Biochemist: The target is a CENP-V/GFA domain-containing protein: MTFPQAFLGSCLCGAVIYQINSRPKALSHCHCSQCRKSHGAAFASYGSVPSADLQLLQGADDIKAYRSSEEVLRQFCSHCGSSLFWSRRQGEFADWISIALGTLDTPFTSDKQKHVEVLSKASWYDIQDHWPQRQSSSIE

The starting nanobody, numbered sequentially along its chain, is: QLQLVESGGGLVQAGGSLRLSCTASGSPLLWGWFRQGPGKEREFVAVIVVATDRTYYVDSVKGRFTISRDNAKNTLYLQMNSLKSEDTAVYYCAARQLGGRGYMYWGKGTRVTVSS

Predicted starting complex, target first:
């Protein structure tokens, strides 16, 4: 019997509600063009959990998916457009899912974060924090 | 604009029971209890999805805690039975507002101390 720390999250309109049963890991701020376009933002912030630790509490039928490349699936709320999940089709981390951290409702802090894909950073934005910066993602 | 006021915290012996209350000034969409124990991060405890009245609990409290609400009083309850020392925490009422801006609104918290 594990002692789960659970986190609750939801989309903007509340149609999709989810629970994650482990602490998100590998927090990254991704500046790649797909992340910027899919979120309409300077970067997208993700944390990853094993897929088995994600539980949809409400709104599974309100999630739409877009395959943005052969390997990447991006899931979002069909009603309000909130980006929710990012995942890979195959490979070492195919049984992991990345959570769009802006949708968490449970307070969450981390002392280990990184910026990835910074060569693709938006021209109008300058990174001002002290987190490490990577030219490309170590894990996709 | 959603205001949440908790009450009912206190000192209780292990094995005992306590009932927390939370009165809302608006219309919750997602309404629940969170807690923060000594040296720990705030964690989810139990939630009601108001539109469906479905309830969800963290595994550590299943069978011991019951979340419910009184629509007429716009009040959320947490009945805590078979309390354990690890349930010692500040308990927060929290809610997403129906039709709101997407904020999770938080009460000030009520302290529950479980002594052995």
């Amino acid at each position: 019997m594990t002692f789960p720390q659970a986190f609750l999250g939801s989309c903007l309109c509340g149609a999709v509600i989810y629970q994650i049963n482990s602490r998100p890991k590998a927090l990254s701020h991704c500046h790649c063009s797909q992340c910027r376009k899919s979120h309409g933002a300077a970067f997208a912030s993700y944390g990853s959990v094993p897929s088995a630790d994600l539980q949809l509490l409400q709104g599974a039928d309100d999630i739409k998916a877009y395959r943005s490349s052969e390997e990447v699936l991006r899931q979002f709320c069909s009603h309000c457009g909130s980006s929710l999940f990012w995942s890979r089709r195959q490979g070492e981390f195919a049984d992991w899912i990345s959570i769009a951290l802006g949708t968490l409702d449970t307070p969450f802090t981390s002392d280990k974060q990184k910026h990835v894909e910074v060569l693709s950073k938006a021209s109008w934005y300058d990174i001002q924090d002290h987190w490490p910066q990577r030219q490309s993602s170590s894990i996709e | 604009q959603l205001q949440l006021v908790e009450s009912g915290g206190g000192l209780v012996q292990a094995g005992g029971s306590l009932r927390l209350s939370c009165t809302a000034s608006g219309s919750p969409l997602l309404w629940g209890w969170f807690r923060q124990g000594p040296g720990k991060e705030r964690e989810f405890v139990a939630v009601i999805v108001v539109a469906t009245d479905r309830t969800y609990y963290v595994d550590s409290v299943k069978g011991r805690f019951t979340i419910s609400r009184d629509n007429a009083k716009n009040t959320l309850y947490l009945q805590m039975n078979s309390l354990k020392s690890e349930d010692t925490a500040v308990y927060y009422c929290a809610a997403r507002q129906l039709g709101g801006r997407g904020y999770m609104y938080w009460g000030k918290g009520t302290r529950v101390t479980v002594s052995s």

Structural biologist: All structures and binding changes here are computational predictions, not observations.

Biochemist: With Leu30 to Met and Arg96 to Trp in the binder, is the complex more or less stable?

Structural biologist: Far less stable, by prediction. In the starting design, Leu30 rests against target Leu8 and Ile17, while Arg96 hydrogen-bonds to target Ser10 and the backbone of Cys11 and Leu12. Tryptophan probably cannot replace those bonds, but the mutant has no reliable placement to inspect.

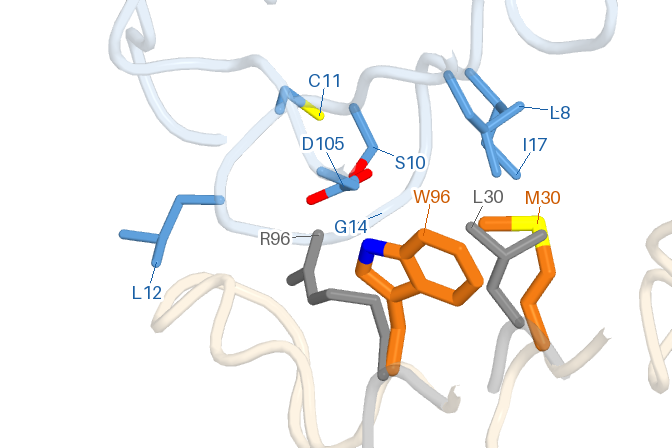
Arg96 to Trp and Leu30 to Met overlaid on the starting pose, with old side chains gray, new ones orange, and target residues including Leu8, Ser10 and Ile17 blue. Here and below, any dashes link polar atoms that lie close in one sampled model; the discussion ignores those that don't recur across predictions.

Biochemist: Would Val49 to Leu with Met104 to Tyr be a step backward?

Structural biologist: Yes, predicted binding worsens greatly, and the binder's position becomes uncertain. Val49 grazes target Ile17 and Gln58, and Met104 lies against target Asp105. Either larger replacement might crowd its site.

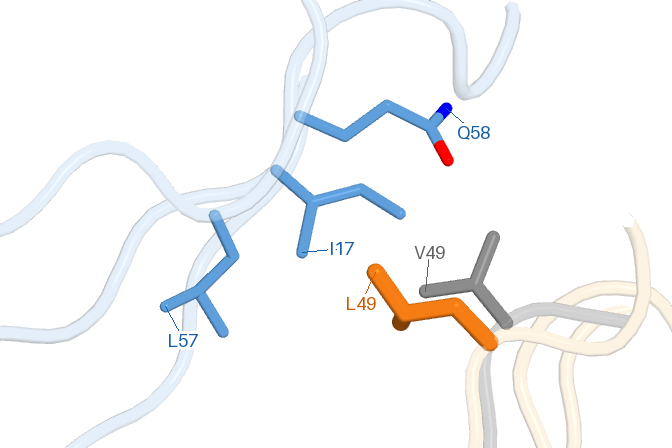
Val49 to Leu, with target Ile17, Leu57 and Gln58.

Biochemist: Does Arg54 to His with Gly102 to Trp favour or disfavour binding?

Structural biologist: It strongly disfavours modelled binding, leaving no dependable arrangement. Arg54 has no lasting target contact, while Gly102 just reaches target Leu12. Tryptophan may be too bulky there, or restrict the binder's loop.

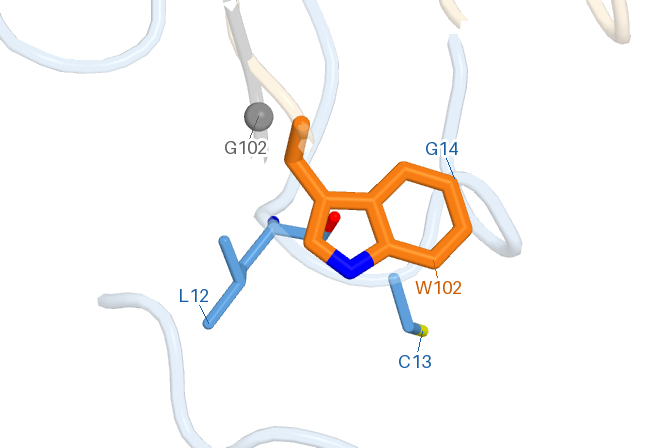
Gly102 to Trp overlaid on the earlier pose, with target Leu12, Cys13 and Gly14.

Biochemist: Is Leu29 to Tyr with Ala51 to Ser predicted to improve on the current lead, still the starting design?

Structural biologist: Yes, and both edits carry forward. Leu29 only brushes target Cys13 and Gly14, whereas Tyr29 packs against Gly14 and hydrogen-bonds to its backbone and to target Gln58. A flat ring plausibly suits the exposed backbone of a glycine. Neither residue at 51 makes steady contact, though serine may still contribute.

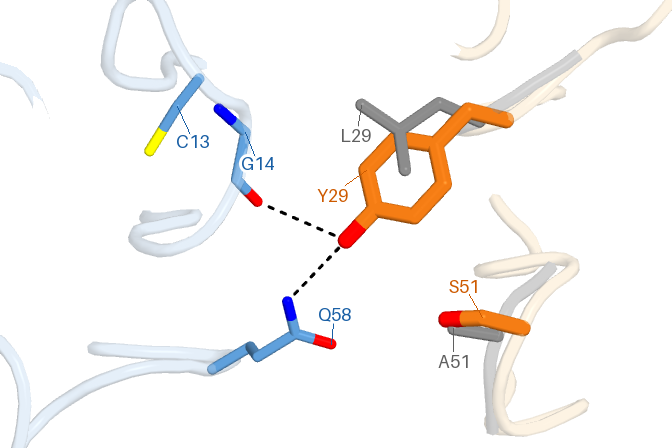
Leu29 to Tyr and Ala51 to Ser, with target Cys13, Gly14 and Gln58.

Biochemist: Would Arg96 to Leu with Gly102 to Arg make the complex more or less stable?

Structural biologist: Much less stable in the prediction, with no trustworthy placement. Leucine's side chain cannot supply Arg96's hydrogen bonds to target Ser10, Cys11 and Leu12, and an arginine at 102, near that same loop, apparently does not compensate.

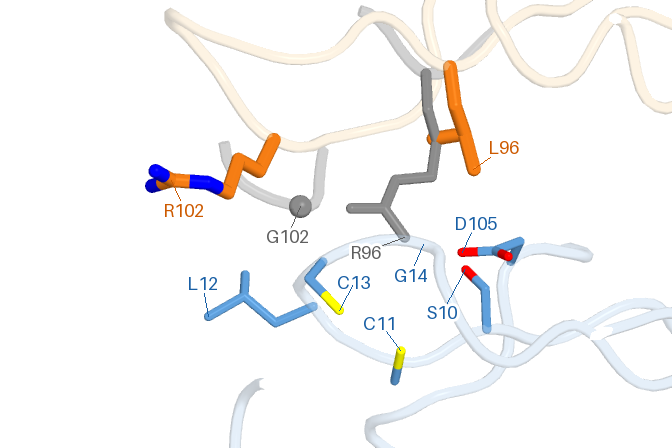
Arg96 to Leu and Gly102 to Arg, with target Ser10, Cys11 and Leu12.

Biochemist: Is Arg54 to Lys with Met104 to Phe a step backward?

Structural biologist: Yes, computed binding falls sharply, and the new contacts cannot be assigned. Lysine preserves the charge at a position without steady contact, so suspicion falls on the rigid ring replacing flexible methionine beside target Asp105.

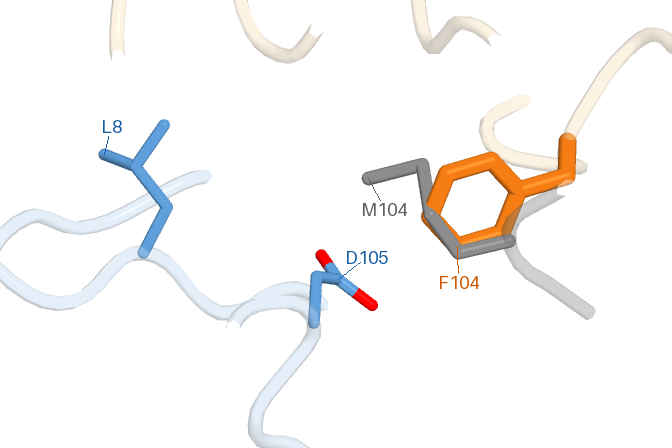
Met104 to Phe, with target Leu8 and Asp105.

Biochemist: Comment on whether Leu30 to Gly with Tyr56 to Ser favours binding.

Structural biologist: It heavily disfavours predicted binding, and no convincing complex emerges. Glycine removes the side chain covering target Leu8 and Ile17. Tyr56 lies against target Leu57 and hydrogen-bonds to its backbone, which serine is probably too short to do.

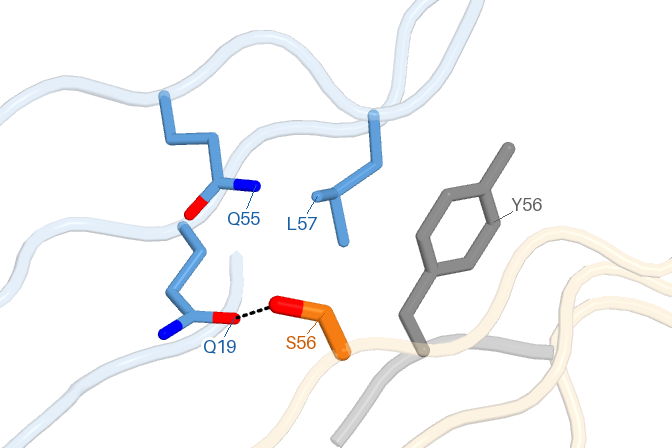
Tyr56 to Ser, with target Gln19, Gln55 and Leu57.

Biochemist: Is the mutant with Leu30 to Met and Val49 to His expected to beat the current lead?

Structural biologist: No, it is a large step backward. Met30 keeps target Ile17 but trades Leu8 for Ser10. His49 packs against and hydrogen-bonds to target Gln58, while binder Tyr29 loses its bonds to Gln58 and Gly14, gaining one to the Cys13 backbone. The new contacts may come at the expense of better ones.

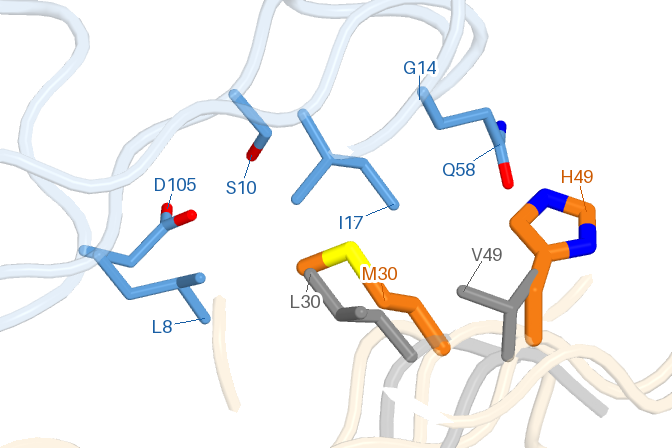
Leu30 to Met and Val49 to His, with target Leu8, Ser10, Ile17 and Gln58.

Biochemist: If Tyr29 to His and Val49 to Arg go in, does stability rise or fall?

Structural biologist: Predicted stability falls steeply. His29 merely grazes target Cys13, giving up tyrosine's contacts with Gly14 and Gln58. Arg49 now bonds to the Gly14 backbone and leans on Gln58, and binder Tyr56 shifts its hydrogen bond from target Leu57 to Gln58. These polar contacts seem a poor exchange for a ring seated on Gly14.

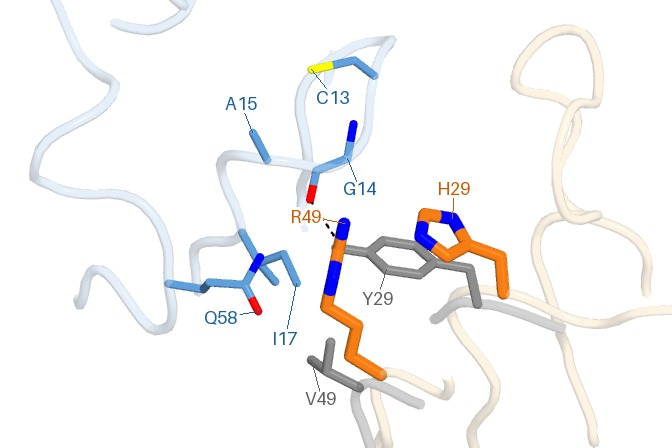
Val49 to Arg and Tyr29 to His, with target Cys13, Gly14 and Gln58.

Biochemist: Would Arg96 to Asn with Met104 to His set the binder back?

Structural biologist: Yes, modelled binding is far worse, with no clear docking position. Asparagine can hydrogen-bond but probably lacks arginine's reach to target Ser10, Cys11 and Leu12. Histidine may also fit poorly where methionine meets target Asp105.

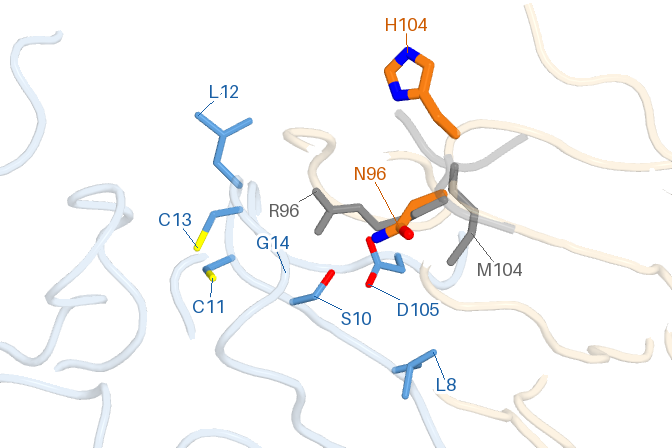
Arg96 to Asn and Met104 to His overlaid on the earlier pose, with target Ser10, Cys11, Leu12 and Asp105.

Biochemist: Does Tyr29 to Phe with Asp53 to Gly favour or disfavour binding?

Structural biologist: It favours predicted binding, and this mutant becomes the current lead. Phe29 stays against target Gly14 without tyrosine's hydrogen bonds, suggesting that the ring matters more than the hydroxyl. Position 53 has no steady contact either way, but glycine could help indirectly.

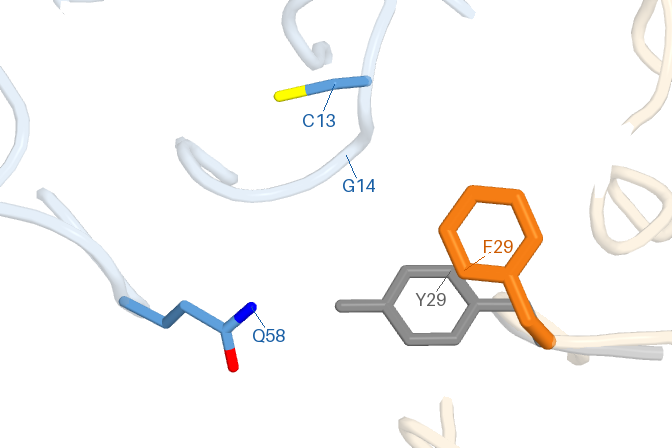
Tyr29 to Phe, with target Cys13, Gly14 and Gln58.

Biochemist: Is Tyr103 to Thr with Met104 to Phe predicted to be an improvement?

Structural biologist: No, a step backward. Thr103 brushes target Asp105, where tyrosine has no steady contact, and Phe104 keeps Asp105 while adding target Leu8. However, target Gln5 loses a hydrogen bond from binder Arg42's backbone and its packing with binder Glu43, which may outweigh the gains.

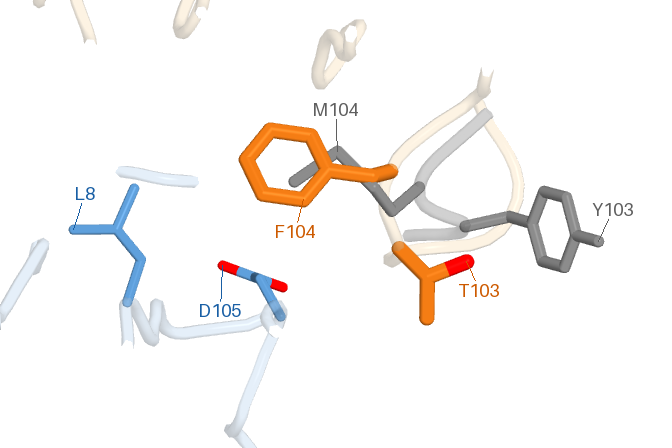
Met104 to Phe and Tyr103 to Thr, with target Leu8 and Asp105.

Biochemist: With Leu30 to Tyr and Met104 to Asn, is the complex more or less stable?

Structural biologist: Far less stable, as computed, and its geometry is unresolved. Tyrosine may be too large where Leu30 meets target Ile17, and the shorter, polar asparagine may lose methionine's packing against target Asp105.

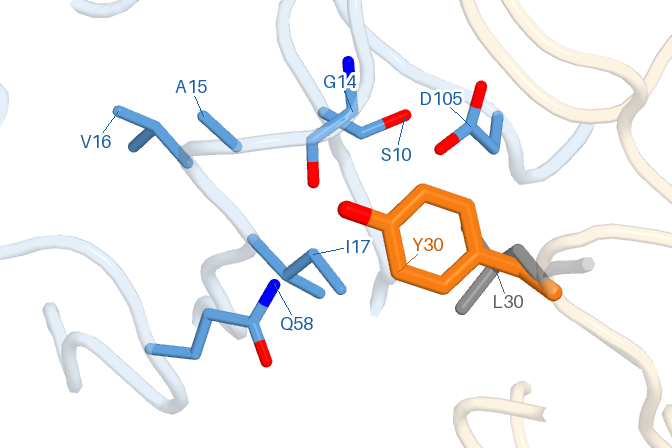
Leu30 to Tyr overlaid on the earlier pose, with target Ser10, Gly14 and Ile17.

Biochemist: Would Phe29 to Tyr with Gln97 to His be a step backward?

Structural biologist: Yes, predicted binding worsens. Unlike Phe29, this tyrosine only skims target Gly14, along with Cys13, and its earlier hydrogen bonds do not return. Position 97 makes no steady contact before or after. Binder Glu86 gains target Phe3, but binder Arg42 and Glu43 lose their contacts with target Gln5. Either edit could be responsible.

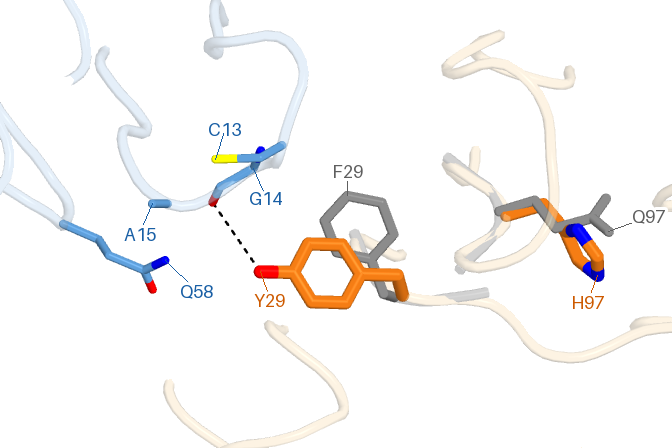
Phe29 to Tyr and Gln97 to His, with target Cys13, Gly14 and Gln58.

Biochemist: Comment on whether Arg54 to Lys with Arg101 to Gly favours binding.

Structural biologist: It favours modelled binding, and both edits are kept. Their own contacts do not explain why: 54 still has no steady partner, and 101 still just grazes target Leu12. Elsewhere, binder Leu30 regains target Leu8 and binder Val49 settles against target Ile17 and Gln58, while binder Arg42 and Phe44 lose backbone hydrogen bonds to target Gln5 and Ala6. The binder may be seated a little differently.

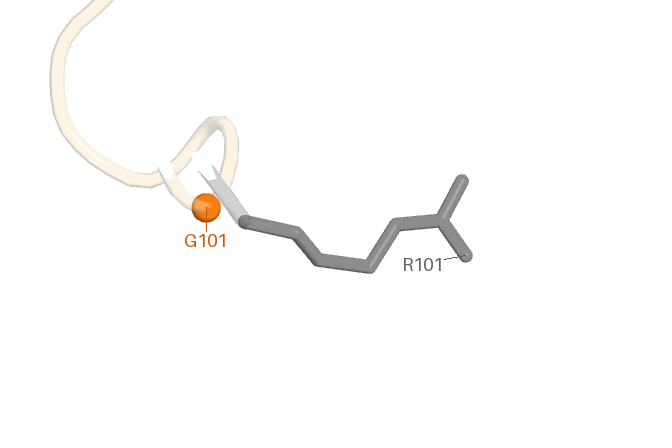
Arg101 to Gly, with no target residue near enough to draw.

Biochemist: Which design ranks highest overall?

Structural biologist: That mutant, which is predicted to bind far better than the start, with a confidently modelled interface. It carries Phe29, Ser51, Gly53, Lys54 and Gly101: QLQLVESGGGLVQAGGSLRLSCTASGSPFLWGWFRQGPGKEREFVAVIVVSTGKTYYVDSVKGRFTISRDNAKNTLYLQMNSLKSEDTAVYYCAARQLGGGGYMYWGKGTRVTVSS

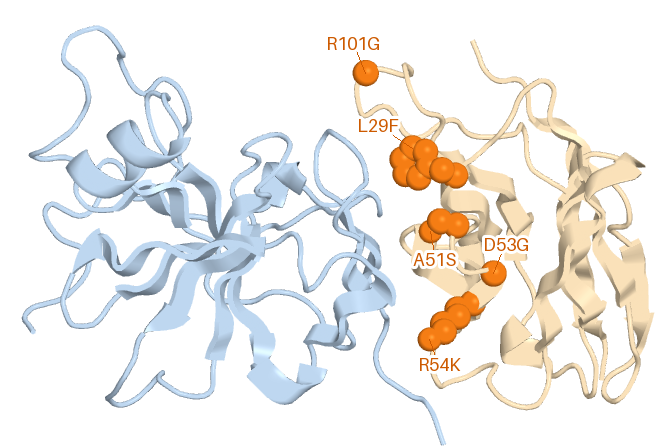
The final complex, with the target pale blue, the binder pale orange and side chains that differ from the start as orange spheres.

Biochemist: What does this target want from a binder?

Structural biologist: The predictions favour broad hydrophobic coverage. Binder Leu30, Phe34 and Val47 gather on target Leu8, with Leu30 and Val49 on target Ile17. Binder Phe44 and Val58 cover target Ala6, Tyr56 meets target Leu57, and Arg42 and Trp106 lie against target Pro107.

They also favour polar anchors: binder Arg96 reaching target Ser10 and the neighbouring loop backbone, Glu41 forming a salt bridge with target Arg23 and bonding to target Thr109, and Ser51 bonding to target Gln58.

Because the edits come in pairs, single-position preferences remain inferences. They point to a phenyl ring at 29 against target Gly14, leucine at 30, compact valine at 49 and flexible methionine at 104. Avoid replacing Arg96, shrinking Tyr56, or enlarging Val49 or Gly102, and distrust a new contact that displaces existing ones.